# Reading a glycine-rich loop: an antibody Fv against a DUF433 domain protein

An arginine on a loop full of glycines is the most distinctive feature of this site. It offers a positive charge on a long arm, while the glycines beside it leave the loop's backbone open to hydrogen bonding. The target is a DUF433 domain-containing protein from Actinomycetota, and the binder is an antibody Fv, with chains VH and VL. Structures and outcomes alike are computed: each candidate is judged from its predicted complex and how favorable that interface looks, and nothing is measured.

Target: MDLTSIIHMQPGVRGGQPCFKGTRISVNDVLDYLASGMSSDEIIADFPELTAVHIQAAIEFAALPERHLATPV

Starting binder: VH: EVKLVESGGGLVQPGGSRKLSCAASGFTLSGYGMAWVRQAPGKGPEWVAFIFYVGNEAYYADTVTGRFTISRENAKNTLYLEMSSLRSEDTAMYYCARWTETPGGDYVYEYWGQGTSVTVSS VL: DVVMTQTPLSLPVSLGDQASISCRSSQSLLDDGGDTYLHWYLQKPGQSPKLLIYKVSNRASGVPDRFSGSGSGTDFTLKISRVEAEDLGVYFCSQDFESPVTFGGGTKLEIK

Predicted complex (target, then binder):
């Protein structure tokens, strides 16, 4: 999917970490909840701004090499 | 080494316009978010504008929204700030800064240029 | 906007002294993920600001260990264990937890 339409990074929003567009919910928040054993439905119940597309986007972002292909290291 | 060099400042009358440039070397501009931060004499820095490296998404301080435009020309490795309808309150040293990831995965303004001075005076 | 208040405005010292600079934010900078988005910058005379400490207590690359940061919530401190001439200048705290990014008004470290 096109992650750039769903996830963005903005100064002054949670230290610039990747968040879902239009929210303060971070990709890492979702990944942490999944890792703790929460299902997608349970996460969406707790964060009604999110959809199944957001959960899938978090997983795809986590699978990217270096999580940011354009940043020099 | 990372280096940022601002230019295009000077004296301008209220209501006037000015375009600032920031030439980047030692890194590829298209891989980083970039900001303009200004500092009035004797004051703390004030964030002005930011442009993300994907989609050229731009954000502005309320004090400059509608008057300033941040942009970049990746082929020239150069960041710009177009300023219009300038006011005396816009008088400041203008810095460009690279938004750089910390080891913890958040971002800070690690590299700053030396600045270019803009004075708005009648 | 999050207001960053620094004290003192001016801190005269002798070389070799310990120095302590305070920064207070108008709201907590603690993120749900456990990080606190408070940073310190040093601006030497005639220069641009330079990152010193990020996320309260982490020294930026090349920053000597005589610099240390501490604090939590809304109250933060930068300490210099033995002030050297190269440490003189204006120190700014900043936050990037809540948009817009904001900076303190500064603390000038100077020779008395």
């Amino acid at each position: 999917m096109d992650l750039t339409s769903i996830i963005h990074m903005q100064p002054g929003v949670r230290g610039g970490q990747p968040c879902f567009k239009g929210t303060r919910i971070s990709v890492n928040d979702v990944l942490d909840y999944l890792a703790s054993g929460m299902s997608s439905d349970e996460i969406i119940a707790d964060f009604p701004e999110l959809t199944a597309v957001h959960i899938q986007a978090a997983i795809e972002f986590a699978a990217l090499p270096e999580r940011h292909l354009a940043t020099p290291v | 080494e990372v280096k940022l060099v601002e230019s295009g400042g000077g004296l301008v009358q209220p209501g006037g316009s000015r375009k600032l440039s920031c030439a980047a070397s030692g890194f590829t501009l298209s891989g980083y978010g970039m900001a303009w931060v200004r500092q009035a004499p004797g004051k703390g820095p004030e964030w002005v504008a930011f442009i993300f490296y994907v989609g050229n998404e731009a954000y502005y301080a309320d004090t400059v929204t509608g008057r300033f435009t941040i942009s970049r020309e990746n082929a020239k490795n150069t960041l710009y700030l177009e300023m219009s309808s300038l006011r005396s309150e816009d008088t400041a040293m203008y810095y460009c800064a690279r938004w750089t990831e910390t080891p913890g995965g958040d971002y800070v303004y690690e590299y700053w240029g030396q600045g270019t001075s803009v004075t708005v005076s009648s | 906007d999050v207001v960053m208040t620094q004290t003192p405005l001016s801190l005269p010292v002798s070389l070799g002294d310990q120095a302590s600079i305070s920064c207070r934010s108008s709201q907590s900078l603690l993120d749900d993920g456990g990080d606190t988005y408070l940073h310190w910058y040093l601006q030497k005379p005639g220069q641009s600001p330079k990152l010193l400490i990020y996320k309260v207590s982490n020294r930026a690359s090349g920053v000597p260990d005589r610099f240390s940061g501490s604090g939590s919530g809304t109250d933060f401190t930068l300490k210099i264990s033995r002030v050297e001439a190269e440490d003189l200048g204006v120190y700014f705290c900043s936050q990037d937890f809540e948009s817009p990014v904001t900076f303190g008004g500064g603390t000038k470290l100077e020779i008395k």

Residues are numbered sequentially along each chain, not by an antibody scheme.

The arginine is target R14. In the starting model, VL D31 forms a salt bridge with it and VL Y37 packs beside it. CDR-L3 runs along the loop, trading backbone hydrogen bonds with G12, R14 and G15, while VL E98 forms a salt bridge with a second arginine, R24. On the other side, VH W99 covers M9, Q10, P11 and G16, and CDR-H2 reaches T4, H8, H68 and A70. This design is the first baseline.

## The light chain at R14 and G12

Following VL Y37T with VL S99Y, predicted binding to the target is reduced, and the baseline stays. Y37, in CDR-L1, packs on R14 and G15 and hydrogen-bonds to Q17 and to the backbone of R14. S99, in CDR-L3, sits against G12. The new complex is not modelled confidently enough to read its contacts. Threonine is probably too short to replace tyrosine's reach, but the two mutations are not separated.

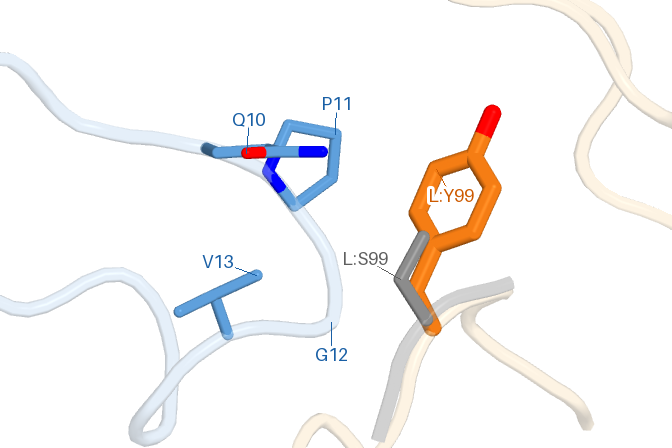
Close-up of VL S99Y, old side chain gray and new one orange, with target residues Q10, P11, G12 and V13 in blue. The close-ups each come from a single predicted structure, whose polar contacts are dashed; the discussion ignores those that don't recur across predictions.

## The heavy-chain side, from H68 to P72

The model says VH S30V with VH Y32I weakens the interface with the target, so the baseline is kept. Both residues lie in CDR-H1, and neither has a steady target contact before or after. The changes appear nearby: VH Y53 no longer packs on H68 and VH Y107 no longer packs on G16, while VH V54 gains A70. The contacts explain the result only in part.

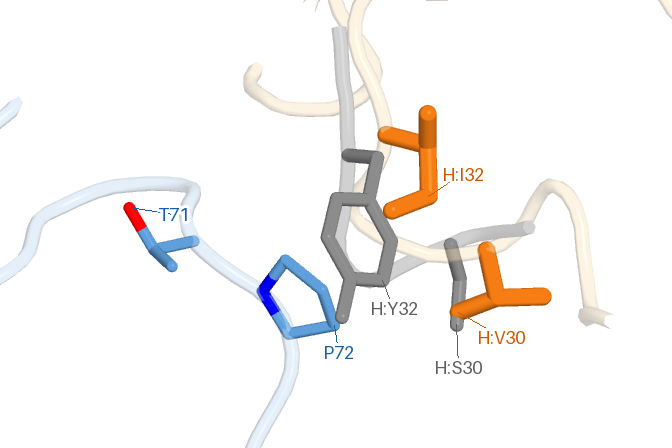
Close-up of VH S30V and VH Y32I, with target residues T71 and P72.

Computationally, the binder carrying VH Y53V and VL D96T binds far less favorably than the baseline, which remains in place. Y53, in CDR-H2, packs on H68 and A70 and hydrogen-bonds to H68. D96, in CDR-L3, shares a backbone hydrogen bond with G15. No reliable pose emerges for the variant. Valine has neither the ring nor the hydroxyl of tyrosine, a likely part of the loss, though D96T may contribute.

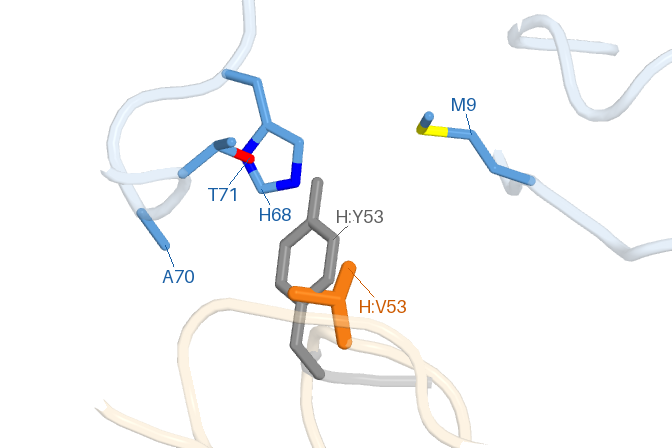
Close-up of VH Y53V, laid onto the earlier design's pose, with target residues M9, H68, A70 and T71.

The VH E57V variant's predicted affinity probably stays level with the baseline, which is not replaced. E57, in CDR-H2, only grazes H8 and K21, and V57 has no steady contact at all. The glutamate's charge seems to earn little here, perhaps because it is so loosely engaged.

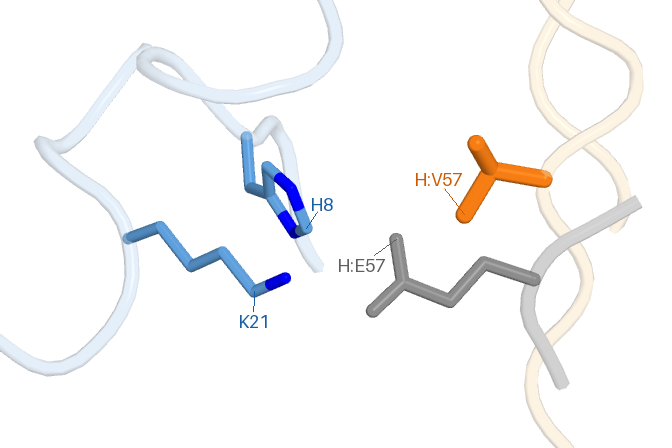
Close-up of VH E57V, with target residues H8 and K21.

Following VH Y32L with VH W99Q, the complex with the target is predicted to be less stable, and the baseline holds. Y32, in CDR-H1, has no steady contact to lose. W99, in CDR-H3, packs on M9, Q10, P11 and G16. The variant's pose is too uncertain to interpret. Glutamine lacks tryptophan's broad aromatic surface, which may account for the drop, but the pair is tested only together.

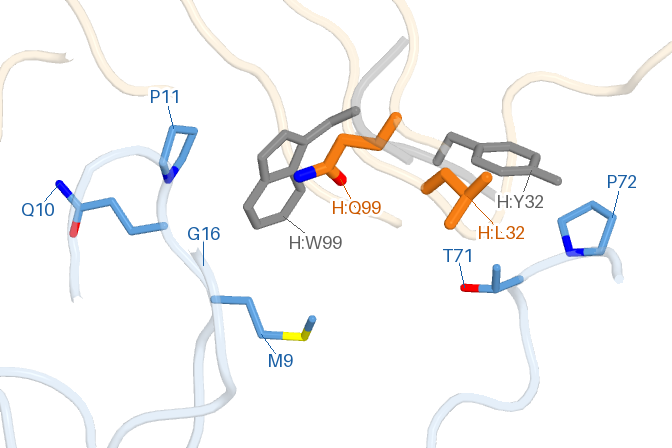
Close-up of VH W99Q and VH Y32L, laid onto the earlier design's pose, with target residues M9, Q10, P11, G16, T71 and P72.

## CDR-L3 meets R24

With VL F97E, predicted binding improves, and this candidate becomes the baseline. In CDR-L3, F97 already uses its backbone to hydrogen-bond with R14 and R24. E97 keeps both bonds and adds a salt bridge with R24. Some contacts disappear: VH D106 with G15, VH Y107 with G16, and the VL Y37 hydrogen bond to the backbone of R14. VH Y59 gains a hydrogen bond to Q10. Placing a negative charge beside an arginine is the likely source of the gain.

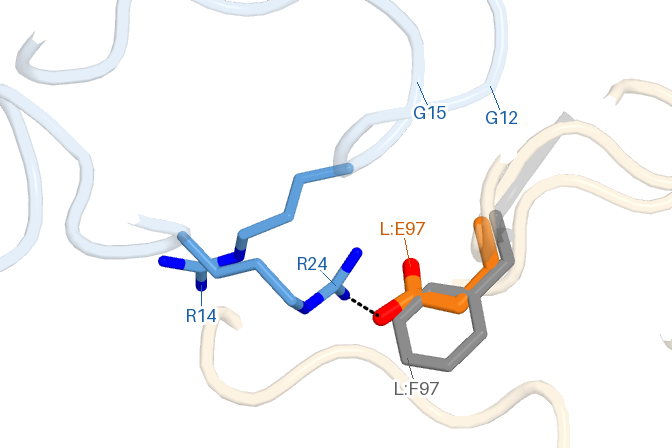
Close-up of VL F97E, with target residues G12, R14, G15 and R24.

Following VH Y107D with VL E97D, predicted binding to the target is strongly reduced; the baseline is unchanged. D97 still forms its salt bridge with R24 but loses the backbone hydrogen bond with R14. In CDR-H3, Y107 packs on M9, whereas D107 finds no steady partner. The whole pose shifts, rearranging the CDR-H2 contacts. A small charged side chain is a poor match for greasy M9, which may contribute, but the two effects cannot be divided.

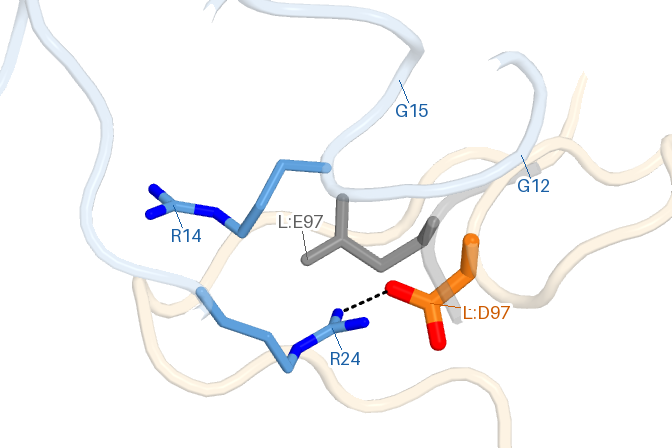
Close-up of VL E97D, with target residues G12, R14, G15 and R24.

## The loop backbone, G12 to G15

The model says VL D96Q leaves the interface with the target intact, and the baseline stays as it is. The CDR-L3 residue keeps its backbone hydrogen bond with G15 through the change. Since that bond does not involve the side chain, losing the aspartate's charge plausibly matters little.

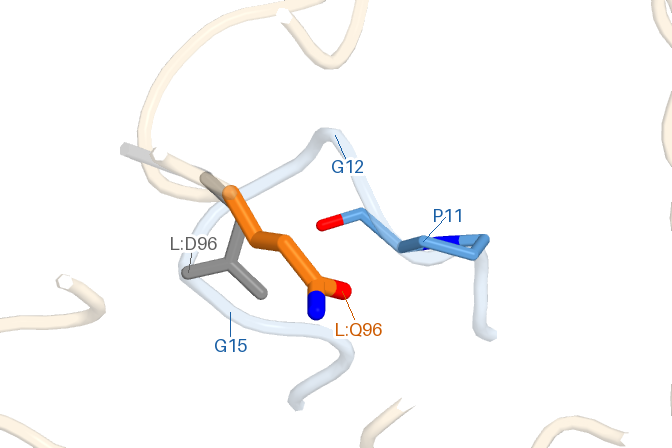
Close-up of VL D96Q, with target residues P11, G12 and G15.

Computationally, the binder carrying VL E98Q binds comparably to the baseline, which is retained. Q98 keeps the backbone hydrogen bond with G12 but gives up the salt bridge with R24. With neighboring VL E97 also paired to R24, the second negative charge may be largely redundant.

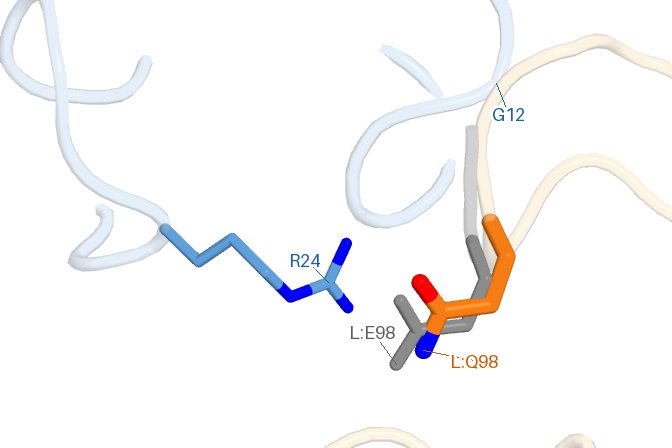
Close-up of VL E98Q, with target residues G12 and R24.

The predicted affinity of the VH F50W, VL G33R variant probably stays level with the baseline, so nothing is carried forward. In CDR-H2, F50 packs on P11, and W50 spreads onto Q10 as well. In CDR-L1, G33 only brushes R14; R33 forms a salt bridge with target D29 but also brings its positive charge close to R14. Elsewhere, VL E98 loses its salt bridge with R24 and VL E97 its backbone bond with R14. Gains and losses may simply offset each other.

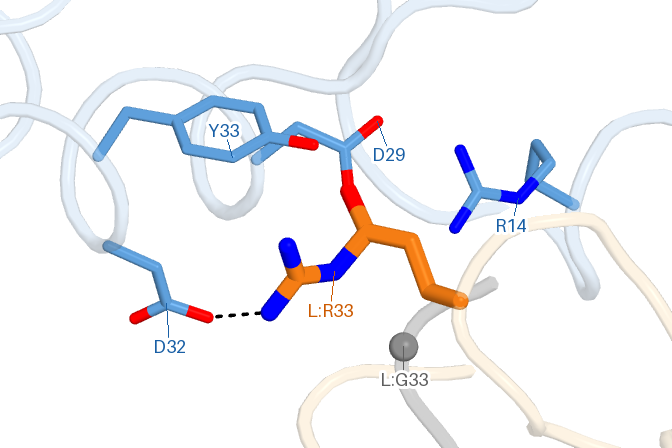
Close-up of VL G33R, with target residues R14, D29, D32 and Y33.

Following VH Y109W with VL S99R, the complex with the target is predicted to be more stable, and both mutations enter the baseline. In CDR-H3, W109 packs on P11 just as Y109 does. In CDR-L3, R99 keeps serine's contacts with G12 and adds a hydrogen bond to Q10. VL D96 also gains a hydrogen bond to the backbone of G12, while VH Y59 loses its bond to Q10. Arginine's longer polar reach may help, but neither mutation is isolated.

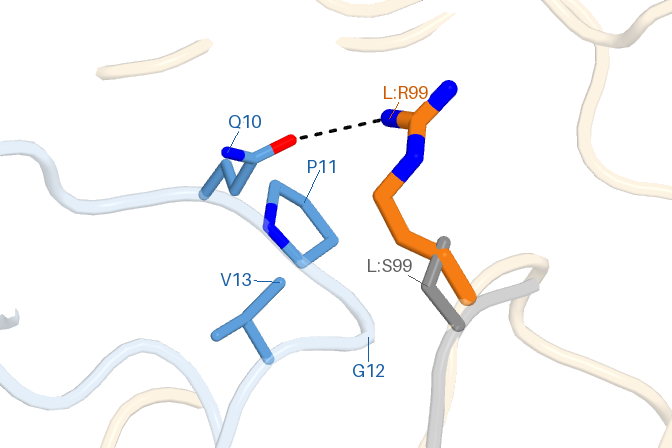
Close-up of VL S99R, with target residues Q10, P11, G12 and V13.

## R14 and the M9 patch

With VL D31Q, predicted binding weakens greatly, and the baseline stands. D31, in CDR-L1, packs on R14 and forms a salt bridge with it. Q31 is similar in polarity but neutral, and makes only passing contact with R14 and R24. The backbone bond between VL E97 and R14 also goes, as does VH Y53's packing on A70. Losing the charge opposite R14 is the probable cause.

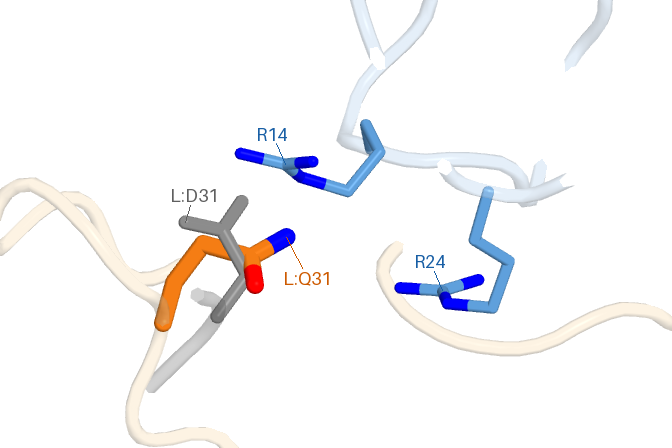
Close-up of VL D31Q, with target residues R14 and R24.

Following VH F52Y, predicted binding to the target is unaltered, and the baseline is kept. This CDR-H2 residue packs on M9 and L69; Y52 holds M9 and lets L69 go, while VH F50 picks up Q10. An aromatic ring still covers M9, which probably preserves most of the contact's value.

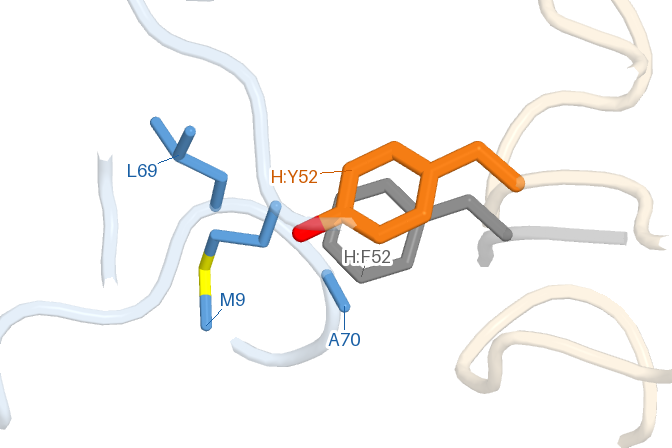
Close-up of VH F52Y, with target residues M9, L69 and A70.

The model says VH S30D with VL R99Y leaves the interface with the target intact, so the baseline does not move. D30, in CDR-H1, has no steady contact, like the serine before it. In CDR-L3, Y99 gives up arginine's hydrogen bond to Q10 but packs on Q10 and V13, and keeps the backbone bond with G12. Packing by the ring may compensate for the lost polar contact.

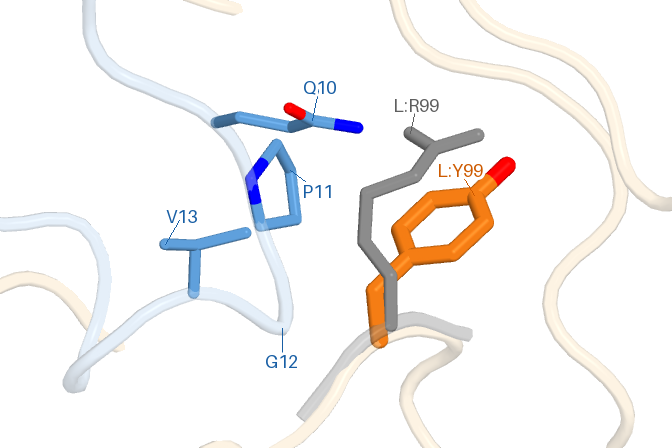
Close-up of VL R99Y, with target residues Q10, P11, G12 and V13.

## Both arginines and the heavy-chain aromatics

Computationally, the binder carrying VL E97V binds unfavorably compared with the baseline, which remains. V97 retains the backbone hydrogen bond to R24 but loses the salt bridge and the backbone bond with R14. VL D32 moves in to form a salt bridge with R24, while VL E98 loses its own. An uncharged, greasy side chain is probably a poor partner for arginine, and the nearby acid does not appear to make up the difference.

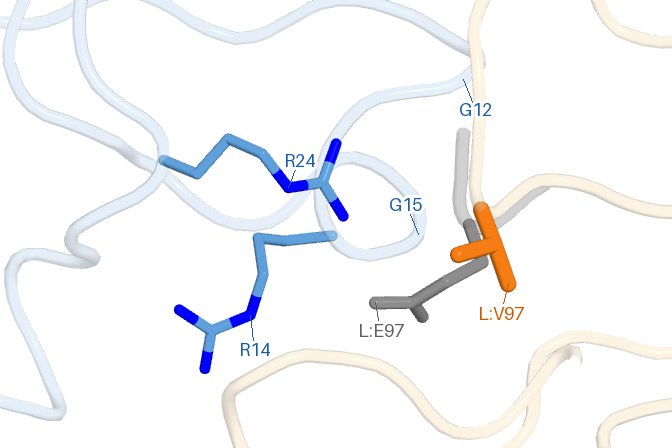
Close-up of VL E97V, with target residues G12, R14, G15 and R24.

The predicted affinity of the VH W99D, VH Y107T variant probably sinks far below the baseline, which is retained. Both residues belong to CDR-H3: W99 packs on M9, Q10, P11 and G16, and Y107 on M9. The variant yields no dependable pose. Removing two aromatic rings from one patch likely strips away much of its packing, though the share of each is unknown.

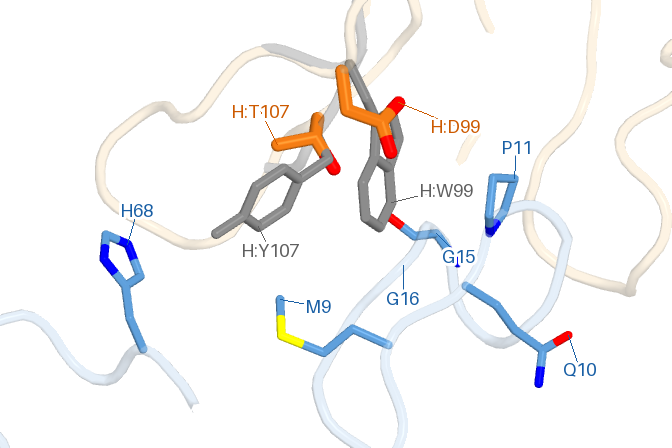
Close-up of VH W99D and VH Y107T, laid onto the earlier design's pose, with target residues M9, Q10, P11, G15, G16 and H68.

Following VH D106H with VL E98Y, the complex with the target is predicted to be more stable, and both mutations join the baseline. H106, in CDR-H3, touches G15 and Q17 only lightly. In CDR-L3, Y98 keeps the backbone bond with G12 and replaces the salt bridge to R24 with packing. VH Y107 regains a backbone hydrogen bond with G15. An aromatic ring can suit an arginine, especially with VL E97 still supplying charge, but the pair is not separated.

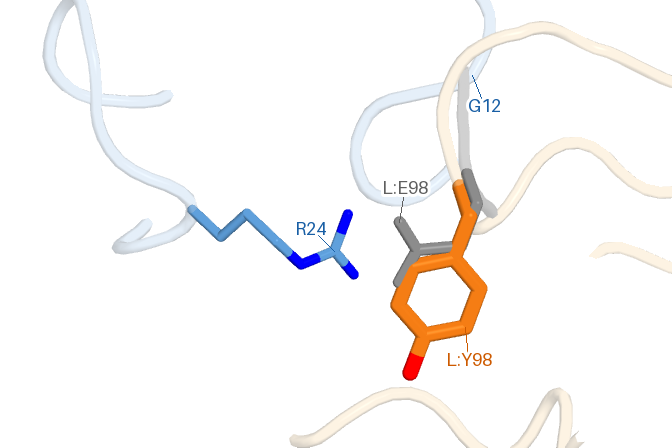
Close-up of VL E98Y, with target residues G12 and R24.

## The finished interface

This last baseline is the best design overall. It carries VL F97E, VH Y109W, VL S99R, VH D106H and VL E98Y, and is predicted to be far better than the start, with moderate confidence in its modelled interface.

Final binder: VH: EVKLVESGGGLVQPGGSRKLSCAASGFTLSGYGMAWVRQAPGKGPEWVAFIFYVGNEAYYADTVTGRFTISRENAKNTLYLEMSSLRSEDTAMYYCARWTETPGGHYVWEYWGQGTSVTVSS VL: DVVMTQTPLSLPVSLGDQASISCRSSQSLLDDGGDTYLHWYLQKPGQSPKLLIYKVSNRASGVPDRFSGSGSGTDFTLKISRVEAEDLGVYFCSQDEYRPVTFGGGTKLEIK

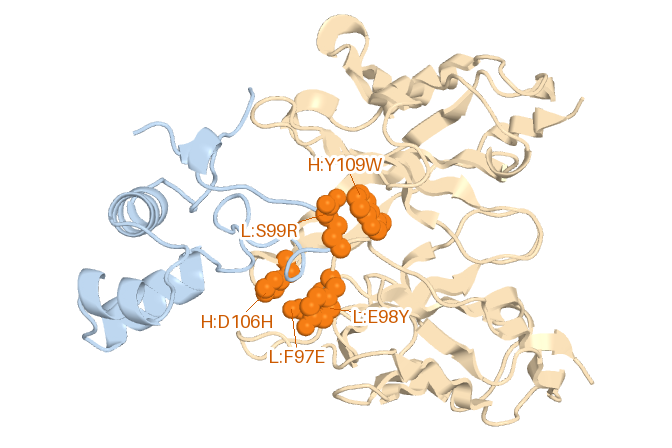
The whole final complex, target pale blue and binder pale orange, with the side chains that differ from the start shown as orange spheres.

## What this target wants from a binder

The predictions favor a negative charge at each arginine. VL D31 answers R14, and neutral glutamine there is costly. VL E97 answers R24, where both phenylalanine and valine do worse; aspartate is tried only alongside another mutation, so its own effect stays open.

Beside E97, VL 98 is more forgiving: glutamine matches glutamate, and tyrosine appears in an improved pair. VL 99 accepts arginine or tyrosine in the later background, both holding the backbone bond with G12. VL 96 tolerates glutamine while its backbone bond with G15 survives.

The heavy chain's job is mostly aromatic. W99 and Y107 cover the patch around M9, and VH 52 works equally well as phenylalanine or tyrosine. The predictions advise against small, polar or acidic replacements at W99 and Y107, and against trimming VH Y53 or VL Y37, although every such test includes a second mutation. VH E57 matters little when replaced by valine.

In short, the predictions favor acids facing R14 and R24, broad rings over M9 and P11, and a CDR-L3 that keeps its backbone close to the glycine-rich loop.